The target is an ABM domain-containing protein from a Chloroflexota bacterium, and this sequence may cover just one domain of it: MAIARQTVVRHLPGAAKKVEDVLDRLEAHYATFPGYMFGFRYQPTDDAGEMGRIALWRSLADADHAAQQTHTIALRAELNSLIHEKHIERVLEIRGKPQKLLGL

Its binding site is a mostly helical surface with a few loop residues. The binder is an antibody Fv that starts as: VH: EVQLVQSGPEVKKPGASIKVSCRASGYTADLIFITWVRQAPGQGLEWMGWIVPQDDKTNSAQKFQGRVTMTTDTSTSTAYMEVRSLRSDDTAVYYCARLEVYFPTGSWDMYWGQGTLVTVSS VL: DIVMTQSPLSLPVTLGQPASISCRSSRGLVHPHGLGFLNWFQQRPGQSPRRLIHNMSKRDSGVPDRFSGSGSRTDFTLKISRVEAEDVGVYYCMQDLQNPHTFGQGTKVEIK

Backbone model:
């Protein structure tokens, strides 16, 4: 069953660019693993201190397998050194039928 | 320079357990993996798994799951690897290796223990 | 598990001459941006392993510059530009992209 994994962080003052770099490296790493479909980094238009990523996986097992890898652990540890202690990790079950994405 | 000192050689009978220790000076890097690798006589290297002493997270090869336990004691800077239900084909030199990760670089420093010979014979 | 296959398994070499060891993985080890999850180890007789190369081509601290690593996707090479007597031992490639980390079978380098 396909799932989305979301990471929401609030970066430390002055760390925004470093957090972007780590999130981008993390996404590139995940993209090499079986079951990865696509993902992107985002920033809310109404909150300059928040940042996040969303990735779609063919299954929870595939997402969990990628999350347990040695370099994933290292990248997440680096991310944690750059953010406030309040971050959100969510596994989202995809419901309904995906619609065609425009222009992506 | 980090120095890893492992416990001495041991002889065990099939069915017994072995607990190998690996002591290092402190945990000063941003992230540390203590990795266990074994080498049967005349054979190549086999990765067993790692433990992160900072949060006790572990990962081990599936062939060892259920009978290998990795732990740390941060007060003595010592990592332990226990193999239960020993068989003759567990005869090997067991190495610990320490991976030190410093942010923001991706450079990972690696240090090895001297190895611990474990002989399993009836 | 990712299978790592080395060749040759035995490599007699002449002092001062170049030597080359190949390693092939059962799956791609290189990110689109060029980061490679392939490492090379040396084990001298009676000693613990020592990492020579990480990230496919980066030498570890204290490793002589006669050692170099290269490769792409699934095919990797360790080169010794001029073999010295201290280079005798067994060399292993190892991938760390995916757990379990896996080693090649080893290549025994010995002076001819």
């Amino acid at each position: 069953m396909a799932i989305a994994r979301q990471t929401v962080v609030r970066h430390l003052p002055g760390a925004a660019k470093k957090v972007e770099d780590v999130l981008d490296r993390l996404e590139a790493h995940y993209a090499t693993f079986p079951g990865y479909m696509f993902g992107f980094r985002y920033q809310p238009t109404d909150d300059a201190g928040e940042m996040g990523r969303i990735a779609l996986w063919r299954s929870l097992a595939d997402a969990d397998h990628a999350a347990q890898q040695t370099h994933t652990i290292a990248l997440r540890a680096e991310l944690n050194s750059l953010i406030h202690e309040k971050h959100i990790e969510r596994v989202l079950e995809i419901r309904g039928k995906p619609q065609k994405l425009l222009g992506l | 320079e980090v120095q890893l000192v492992q416990s001495g050689p041991e002889v065990k009978k099939p069915g017994a357990s072995i607990k190998v220790s690996c002591r290092a000076s402190g945990y000063t890097a941003d992230l540390i993996f203590i990795t266990w690798v074994r080498q049967a006589p005349g054979q190549g290297l086999e990765w067993m798994g790692w433990i992160v002493p900072q949060d006790d997270k572990t990962n081990s090869a599936q062939k060892f799951q259920g009978r290998v336990t990795m732990t740390t004691d941060t007060s003595t800077s010592t990592a332990y690897m226990e193999v239960r239900s020993l068989r003759s084909d567990d005869t090997a030199v067991y190495y610990c290796a320490r991976l030190e990760v410093y942010f923001p670089t991706g450079s990972w420093d690696m240090y090895w223990g001297q190895g611990t010979l474990v002989t399993v014979s009836s | 598990d990712i299978v790592m296959t080395q060749s040759p398994l035995s490599l007699p070499v002449t002092l001062g001459q170049p030597a080359s060891i190949s390693c092939r993985s059962s799956r791609g080890l290189v990110h689109p941006h060029g980061l490679g999850f392939l490492n090379w180890f040396q084990q001298r007789p009676g000693q613990s392993p020592r990492r020579l190369i990480h990230n496919m081509s980066k030498r570890d601290s204290g490793v002589p510059d006669r050692f170099s690593g290269s490769g792409s996707r699934t095919d990797f090479t360790l080169k010794i530009s001029r073999v010295e007597a201290e280079d005798v031992g067994v060399y292993y490639c190892m991938q760390d992209l995916q757990n379990p980390h896996t080693f090649g079978q080893g290549t025994k380098v010995e002076i001819k």

Numbering is sequential along each chain rather than by an antibody scheme. Antibody residues are marked heavy or light, and unmarked residues belong to the target. At the start, the heavy chain covers the helix from T70 to S81, while the light chain meets H29, T32, F33 and the stretch from H65 to H71.

No experiments stand behind these structures or binding outcomes; all are predictions. Each mutant is made from, and compared with, the best design so far, called the parent sequence.

## Heavy F103H

Heavy F103, in CDR-H3, rests against A77, E78 and S81. How does heavy F103H affect binding?

Very unfavourably: predicted binding suffers greatly. The histidine finds no lasting contact, and the packing of heavy W50 on T70 and light Q98 on H65 also goes. A smaller, more polar ring probably covers this helix face poorly.

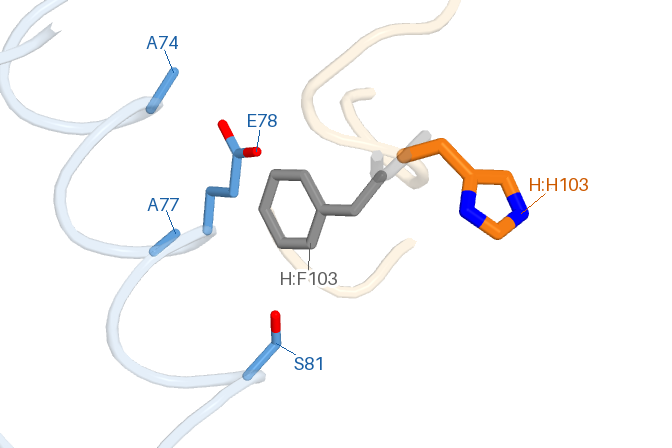
Heavy F103H, with the old side chain in gray, the new one in orange, and target residues A74, A77, E78 and S81 in blue. Each close-up shows one of several predicted models, with close polar atoms joined by dashes; only those that persist from model to model count as bonds in the text.

## Light F37H

Light F37, in CDR-L1, lies against H71. Does light F37H improve on the parent sequence?

No, predicted binding is on a par, so the parent stays. The histidine keeps the packing and adds a hydrogen bond to H71, but light H31 loses its bond to H29. The gain and loss may cancel.

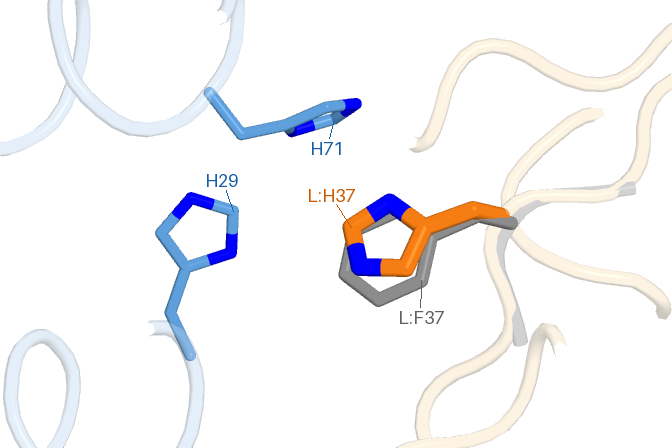
Light F37H beside H29 and H71.

## Light Q98M

Light Q98, in CDR-L3, touches H65. Is there any binding penalty from light Q98M?

None; it is a predicted bonus, and this mutant becomes the parent sequence. The methionine settles against F33 and P34. Its flexible, nonpolar side chain likely suits these hydrophobic loop residues better than an amide does.

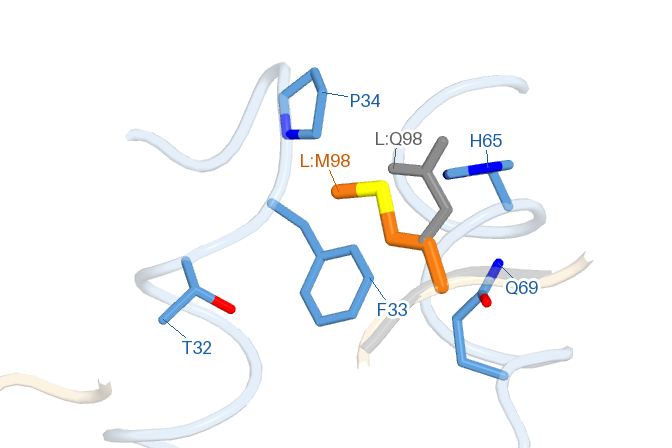
Light Q98M with T32, F33, P34, H65 and Q69.

## Heavy F33E

Heavy F33, in CDR-H1, sits against T70 and I73. What is the effect of heavy F33E?

Predicted binding suffers severely. The mutant cannot be placed reliably on the target, so its contacts are unknown. A plausible cause is the cost of burying a carboxylate where an aromatic ring covers nonpolar groups.

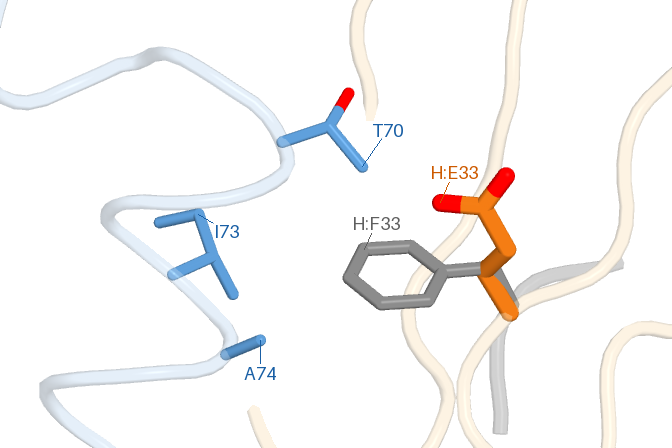
Heavy F33E laid onto the parent's pose, near T70, I73 and A74.

## Light F37Y

Light F37Y adds a hydroxyl to the ring that touches H71. Does this mutant bind better than the parent sequence?

No, computed binding is about level, and the parent is kept. The tyrosine still meets H71 and now packs against and hydrogen-bonds to H29. Light H31 gains contact with A31, while light N99 stops packing against Q69. The new bond may only repay the cost of taking the hydroxyl out of water.

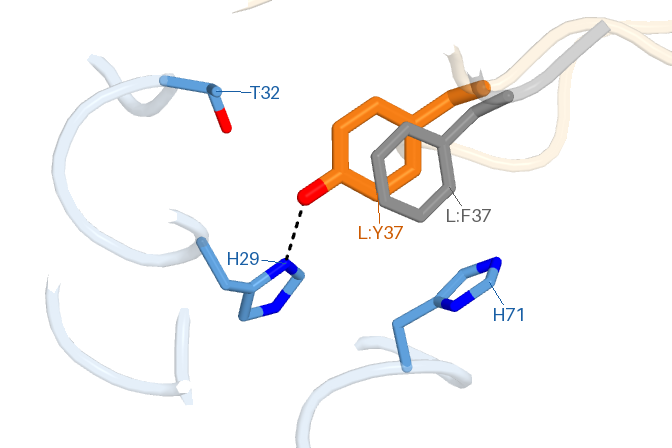
Light F37Y with H29, T32 and H71.

## Light N99Q

Light N99, in CDR-L3, hydrogen-bonds to T70 and the Q68 backbone. It also lies against Q69 and bonds to it through its own backbone. Does light N99Q carry a penalty?

Yes, a penalty is predicted. Glutamine keeps the hydrogen bonds but loses the Q69 packing. Heavy W50 stops packing against T70, and light F37 reaches H29. These shifts do not clearly explain the decline, though the longer side chain may fit with some strain.

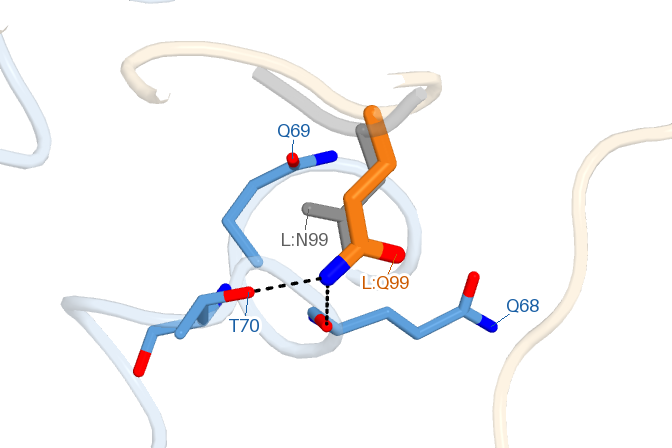
Light N99Q beside Q68, Q69 and T70.

## Light L97F

Light L97, in CDR-L3, leans on the target's F33. What does light L97F do to binding?

Predicted binding is essentially unaltered, and leucine stays. The phenylalanine touches both T32 and F33, while light N99 loses its packing against Q69. Leucine apparently supplies enough nonpolar surface already.

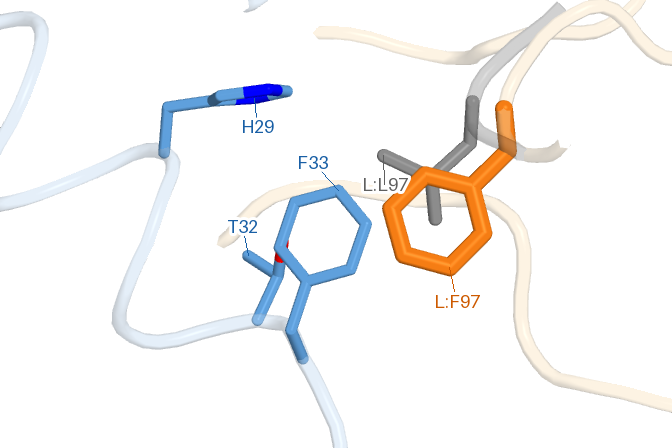
Light L97F with H29, T32 and F33.

## Heavy W50G

Heavy W50, in CDR-H2, hydrogen-bonds to T70 and covers both T70 and I73. Is binding improved by heavy W50G?

No, modelled binding declines sharply. Glycine has no stable hold on the target. Heavy K57 also leaves I73, light N99 loses its bond to T70, and light H101 no longer packs there, although heavy F33 gains A74. The tryptophan seems to brace contacts made by both chains.

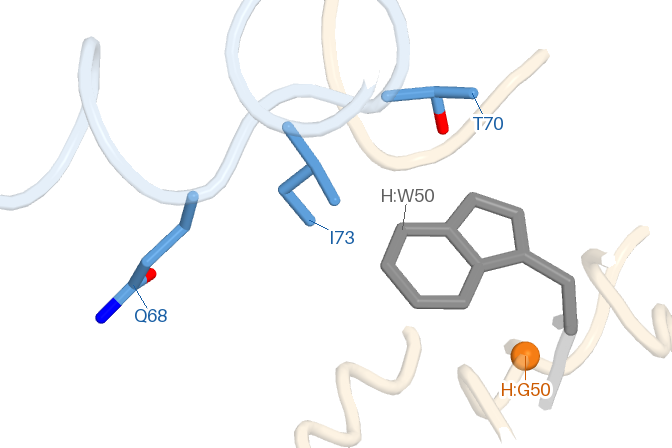
Heavy W50G near Q68, T70 and I73.

## Heavy F33L

Heavy F33L replaces the ring on T70 and I73 with a branched, nonpolar side chain. Does that cost any binding?

Yes, predicted binding is weaker. The leucine only grazes T70 and no longer meets I73. Hydrophobicity alone appears insufficient without the reach and flat face of the ring.

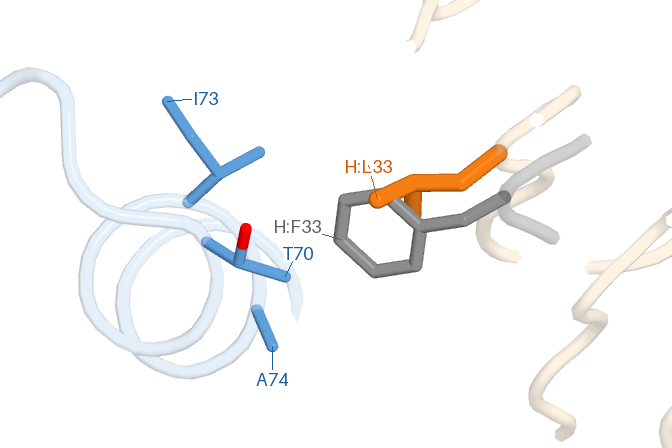
Heavy F33L with T70, I73 and A74.

## Light R27S + light H33W

In CDR-L1, light R27 hydrogen-bonds to the T32 backbone and light H33 just brushes A28. What is the effect of light R27S + light H33W?

It is unfavourable: binding is expected to suffer. The tryptophan gains proper contact with A28, but the serine makes no consistent contact. Losing the backbone bond may outweigh the added packing, though neither mutation is tested alone.

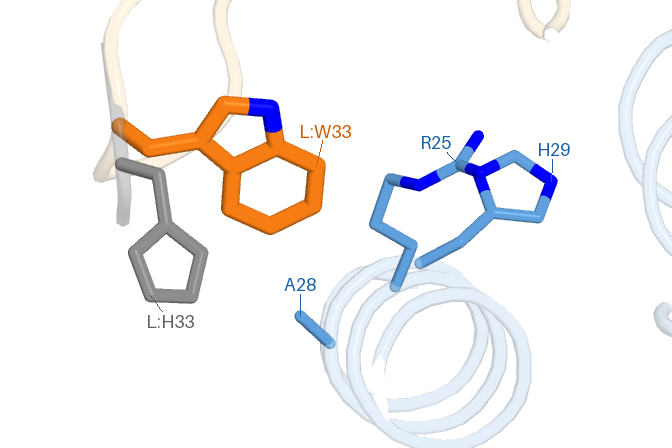
Light H33W near R25, A28 and H29.

## Heavy F33R

Heavy F33R puts a long, positively charged side chain in place of the ring against T70 and I73. Does it bind better than the parent sequence?

No, predicted binding falls steeply, and no dependable bound arrangement emerges. With both charges faring worse than leucine, this patch likely prefers an uncharged, nonpolar partner.

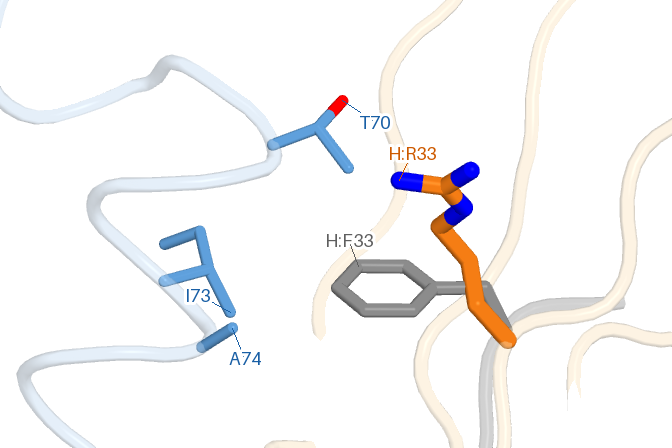
Heavy F33R laid onto the parent's pose, beside T70, I73 and A74.

## Heavy L31Q + light H33M

Heavy L31, in CDR-H1, covers A74 and A77, while light H33 hardly reaches A28. Is there a penalty from heavy L31Q + light H33M?

Yes, a large one is predicted. The methionine packs against A28, but the glutamine keeps only A77, and heavy W50 loses its packing on T70. A polar amide probably suits the alanine patch poorly, although the paired mutations leave the cause uncertain.

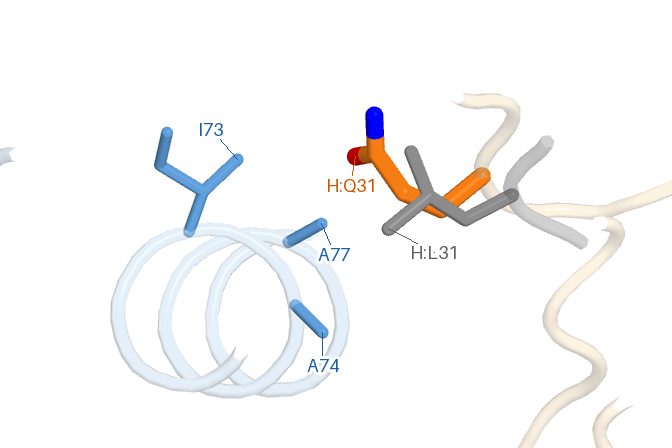
Heavy L31Q with I73, A74 and A77.

## Light H101Q

Light H101, in CDR-L3, both presses against and hydrogen-bonds to T70. How does light H101Q change binding?

Computed binding suffers. Glutamine preserves the hydrogen bond but not the packing, and light D96 loses its bond to H71. The ring's fit against T70 seems to matter beyond the bond it makes.

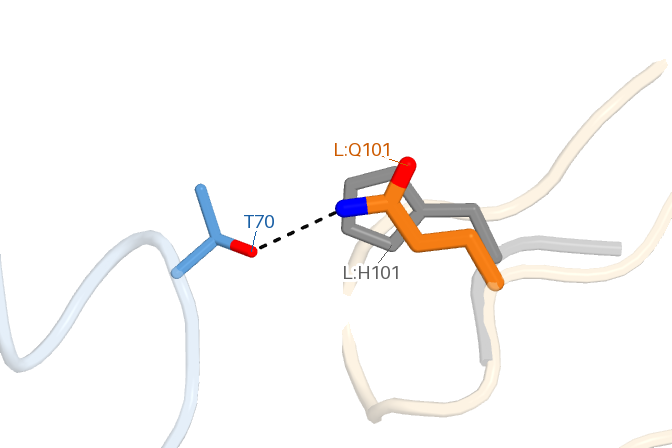
Light H101Q beside T70.

## Light D96S

Light D96, in CDR-L3, lies against H71 and hydrogen-bonds to it. Does light D96S improve binding over the parent sequence?

No, predicted binding is much the same, and aspartate stays. The serine has no persistent contact, and heavy W108 comes away from H71 too. These contacts may add little overall, perhaps because removing water from aspartate offsets its bond.

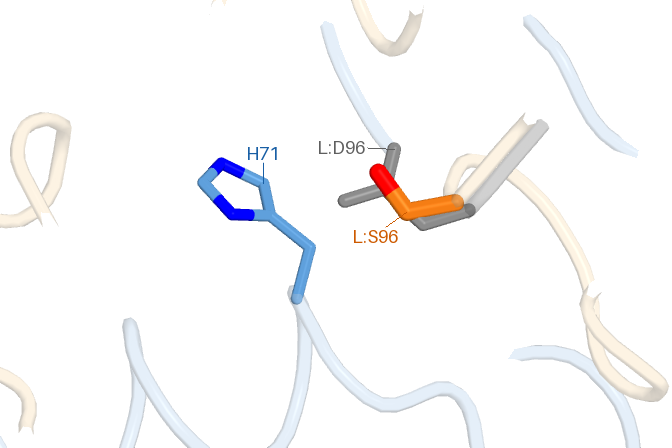
Light D96S beside H71.

## Light H31N + light F37Y

Light H31, in CDR-L1, touches A28, H29 and T32 and hydrogen-bonds to H29, while light F37 meets H71. Does light H31N + light F37Y bring any penalty?

None; the prediction is a gain, and both mutations enter the parent sequence. The asparagine touches only A28, while the tyrosine takes over the H29 bond and packs against H29 and H71. Light P32 reaches A28 and light H33 reaches R25, though heavy W50 loses its T70 packing.

Light F37Y alone is neutral, so light H31N matters, either by itself or in partnership. The smaller residue may leave H29 to the tyrosine and let the loop settle closer.

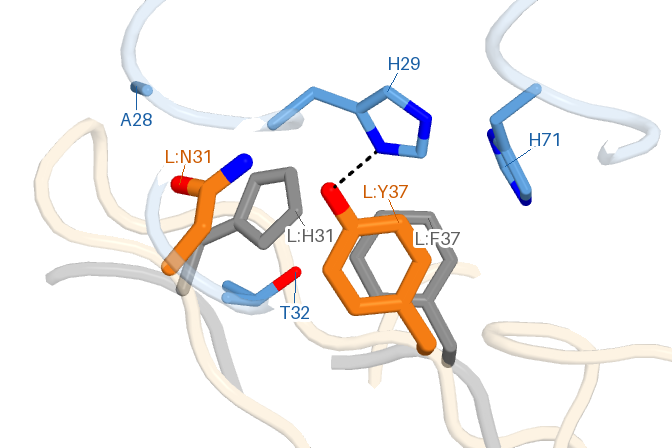
Light H31N + light F37Y with A28, H29, T32 and H71.

## Light D96N + light L97S

Light D96 touches and hydrogen-bonds to H71, and light L97 now rests on T32 and F33. What effect does light D96N + light L97S have?

A strongly unfavourable one: predicted binding drops far, and the model offers no trustworthy placement from which to read contacts. Since light D96S is tolerated in an earlier parent, losing the nonpolar leucine is the likelier cause, but this pair cannot establish that.

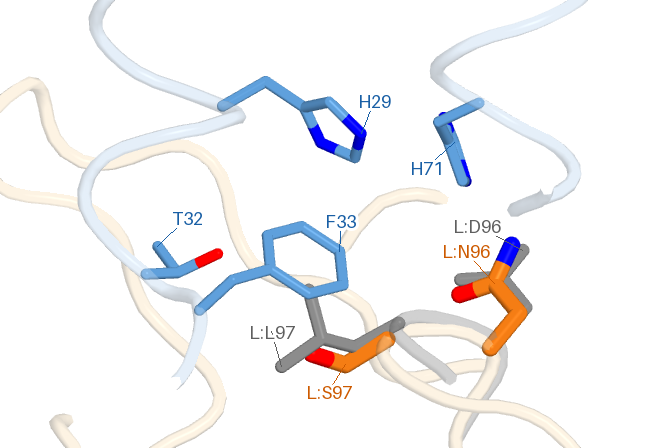
Light D96N + light L97S laid onto the parent's pose, near H29, T32, F33 and H71.

## Light R27Y

Light R27 hydrogen-bonds to the backbone of T32. Compared with the parent sequence, does light R27Y bind better?

Yes, predicted binding improves, and the mutation is kept. The tyrosine preserves the backbone bond and adds packing against P34, while light H33 gains contact with D24 and A28. Aromatic rings often sit well against proline, which may explain the benefit.

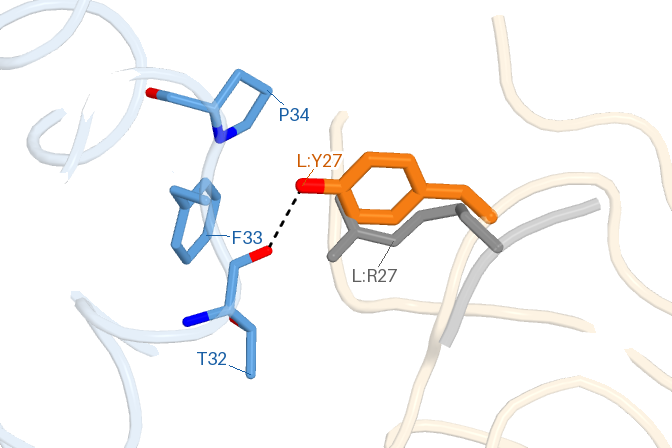
Light R27Y with T32, F33 and P34.

## The resulting design

The best design carries light R27Y + light H31N + light F37Y + light Q98M, with the heavy chain unchanged. It is predicted to bind far better than the start, and its interface is modelled with confidence.

Its sequence is: VH: EVQLVQSGPEVKKPGASIKVSCRASGYTADLIFITWVRQAPGQGLEWMGWIVPQDDKTNSAQKFQGRVTMTTDTSTSTAYMEVRSLRSDDTAVYYCARLEVYFPTGSWDMYWGQGTLVTVSS VL: DIVMTQSPLSLPVTLGQPASISCRSSYGLVNPHGLGYLNWFQQRPGQSPRRLIHNMSKRDSGVPDRFSGSGSRTDFTLKISRVEAEDVGVYYCMQDLMNPHTFGQGTKVEIK

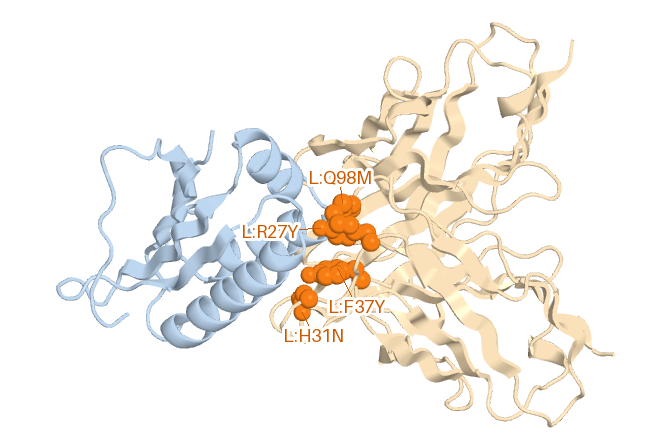
The whole final complex, with the target in pale blue, the binder in pale orange and the side chains that differ from the start as orange spheres.

## What does this target want from a binder?

The predictions favour large aromatic side chains along the helix from T70 to S81: heavy F33 and heavy W50 around T70 and I73, and heavy F103 over A77, E78 and S81. Heavy L31 and heavy W108 add nonpolar cover, though neither is mutated alone. Around T70, shape appears to count alongside hydrogen bonding, since light N99 and light H101 both outperform glutamines that keep their bonds.

The predicted gains come where the light chain meets the stretch from D24 to P34. They favour methionine at light 98 against F33 and P34, tyrosine at light 27 to combine a backbone bond with proline packing, and asparagine at light 31 paired with tyrosine at light 37 near A28 and H29. Light 97 accepts leucine or phenylalanine, and light 96 tolerates serine.

The predictions argue against charge at heavy 33, against shrinking the aromatic residues at heavy 33, 50 and 103 and, less certainly, against polar residues at heavy 31 or light 97. An added hydrogen bond alone brings no predicted gain here, so the favoured approach is to preserve the aromatic core and extend close packing beside it.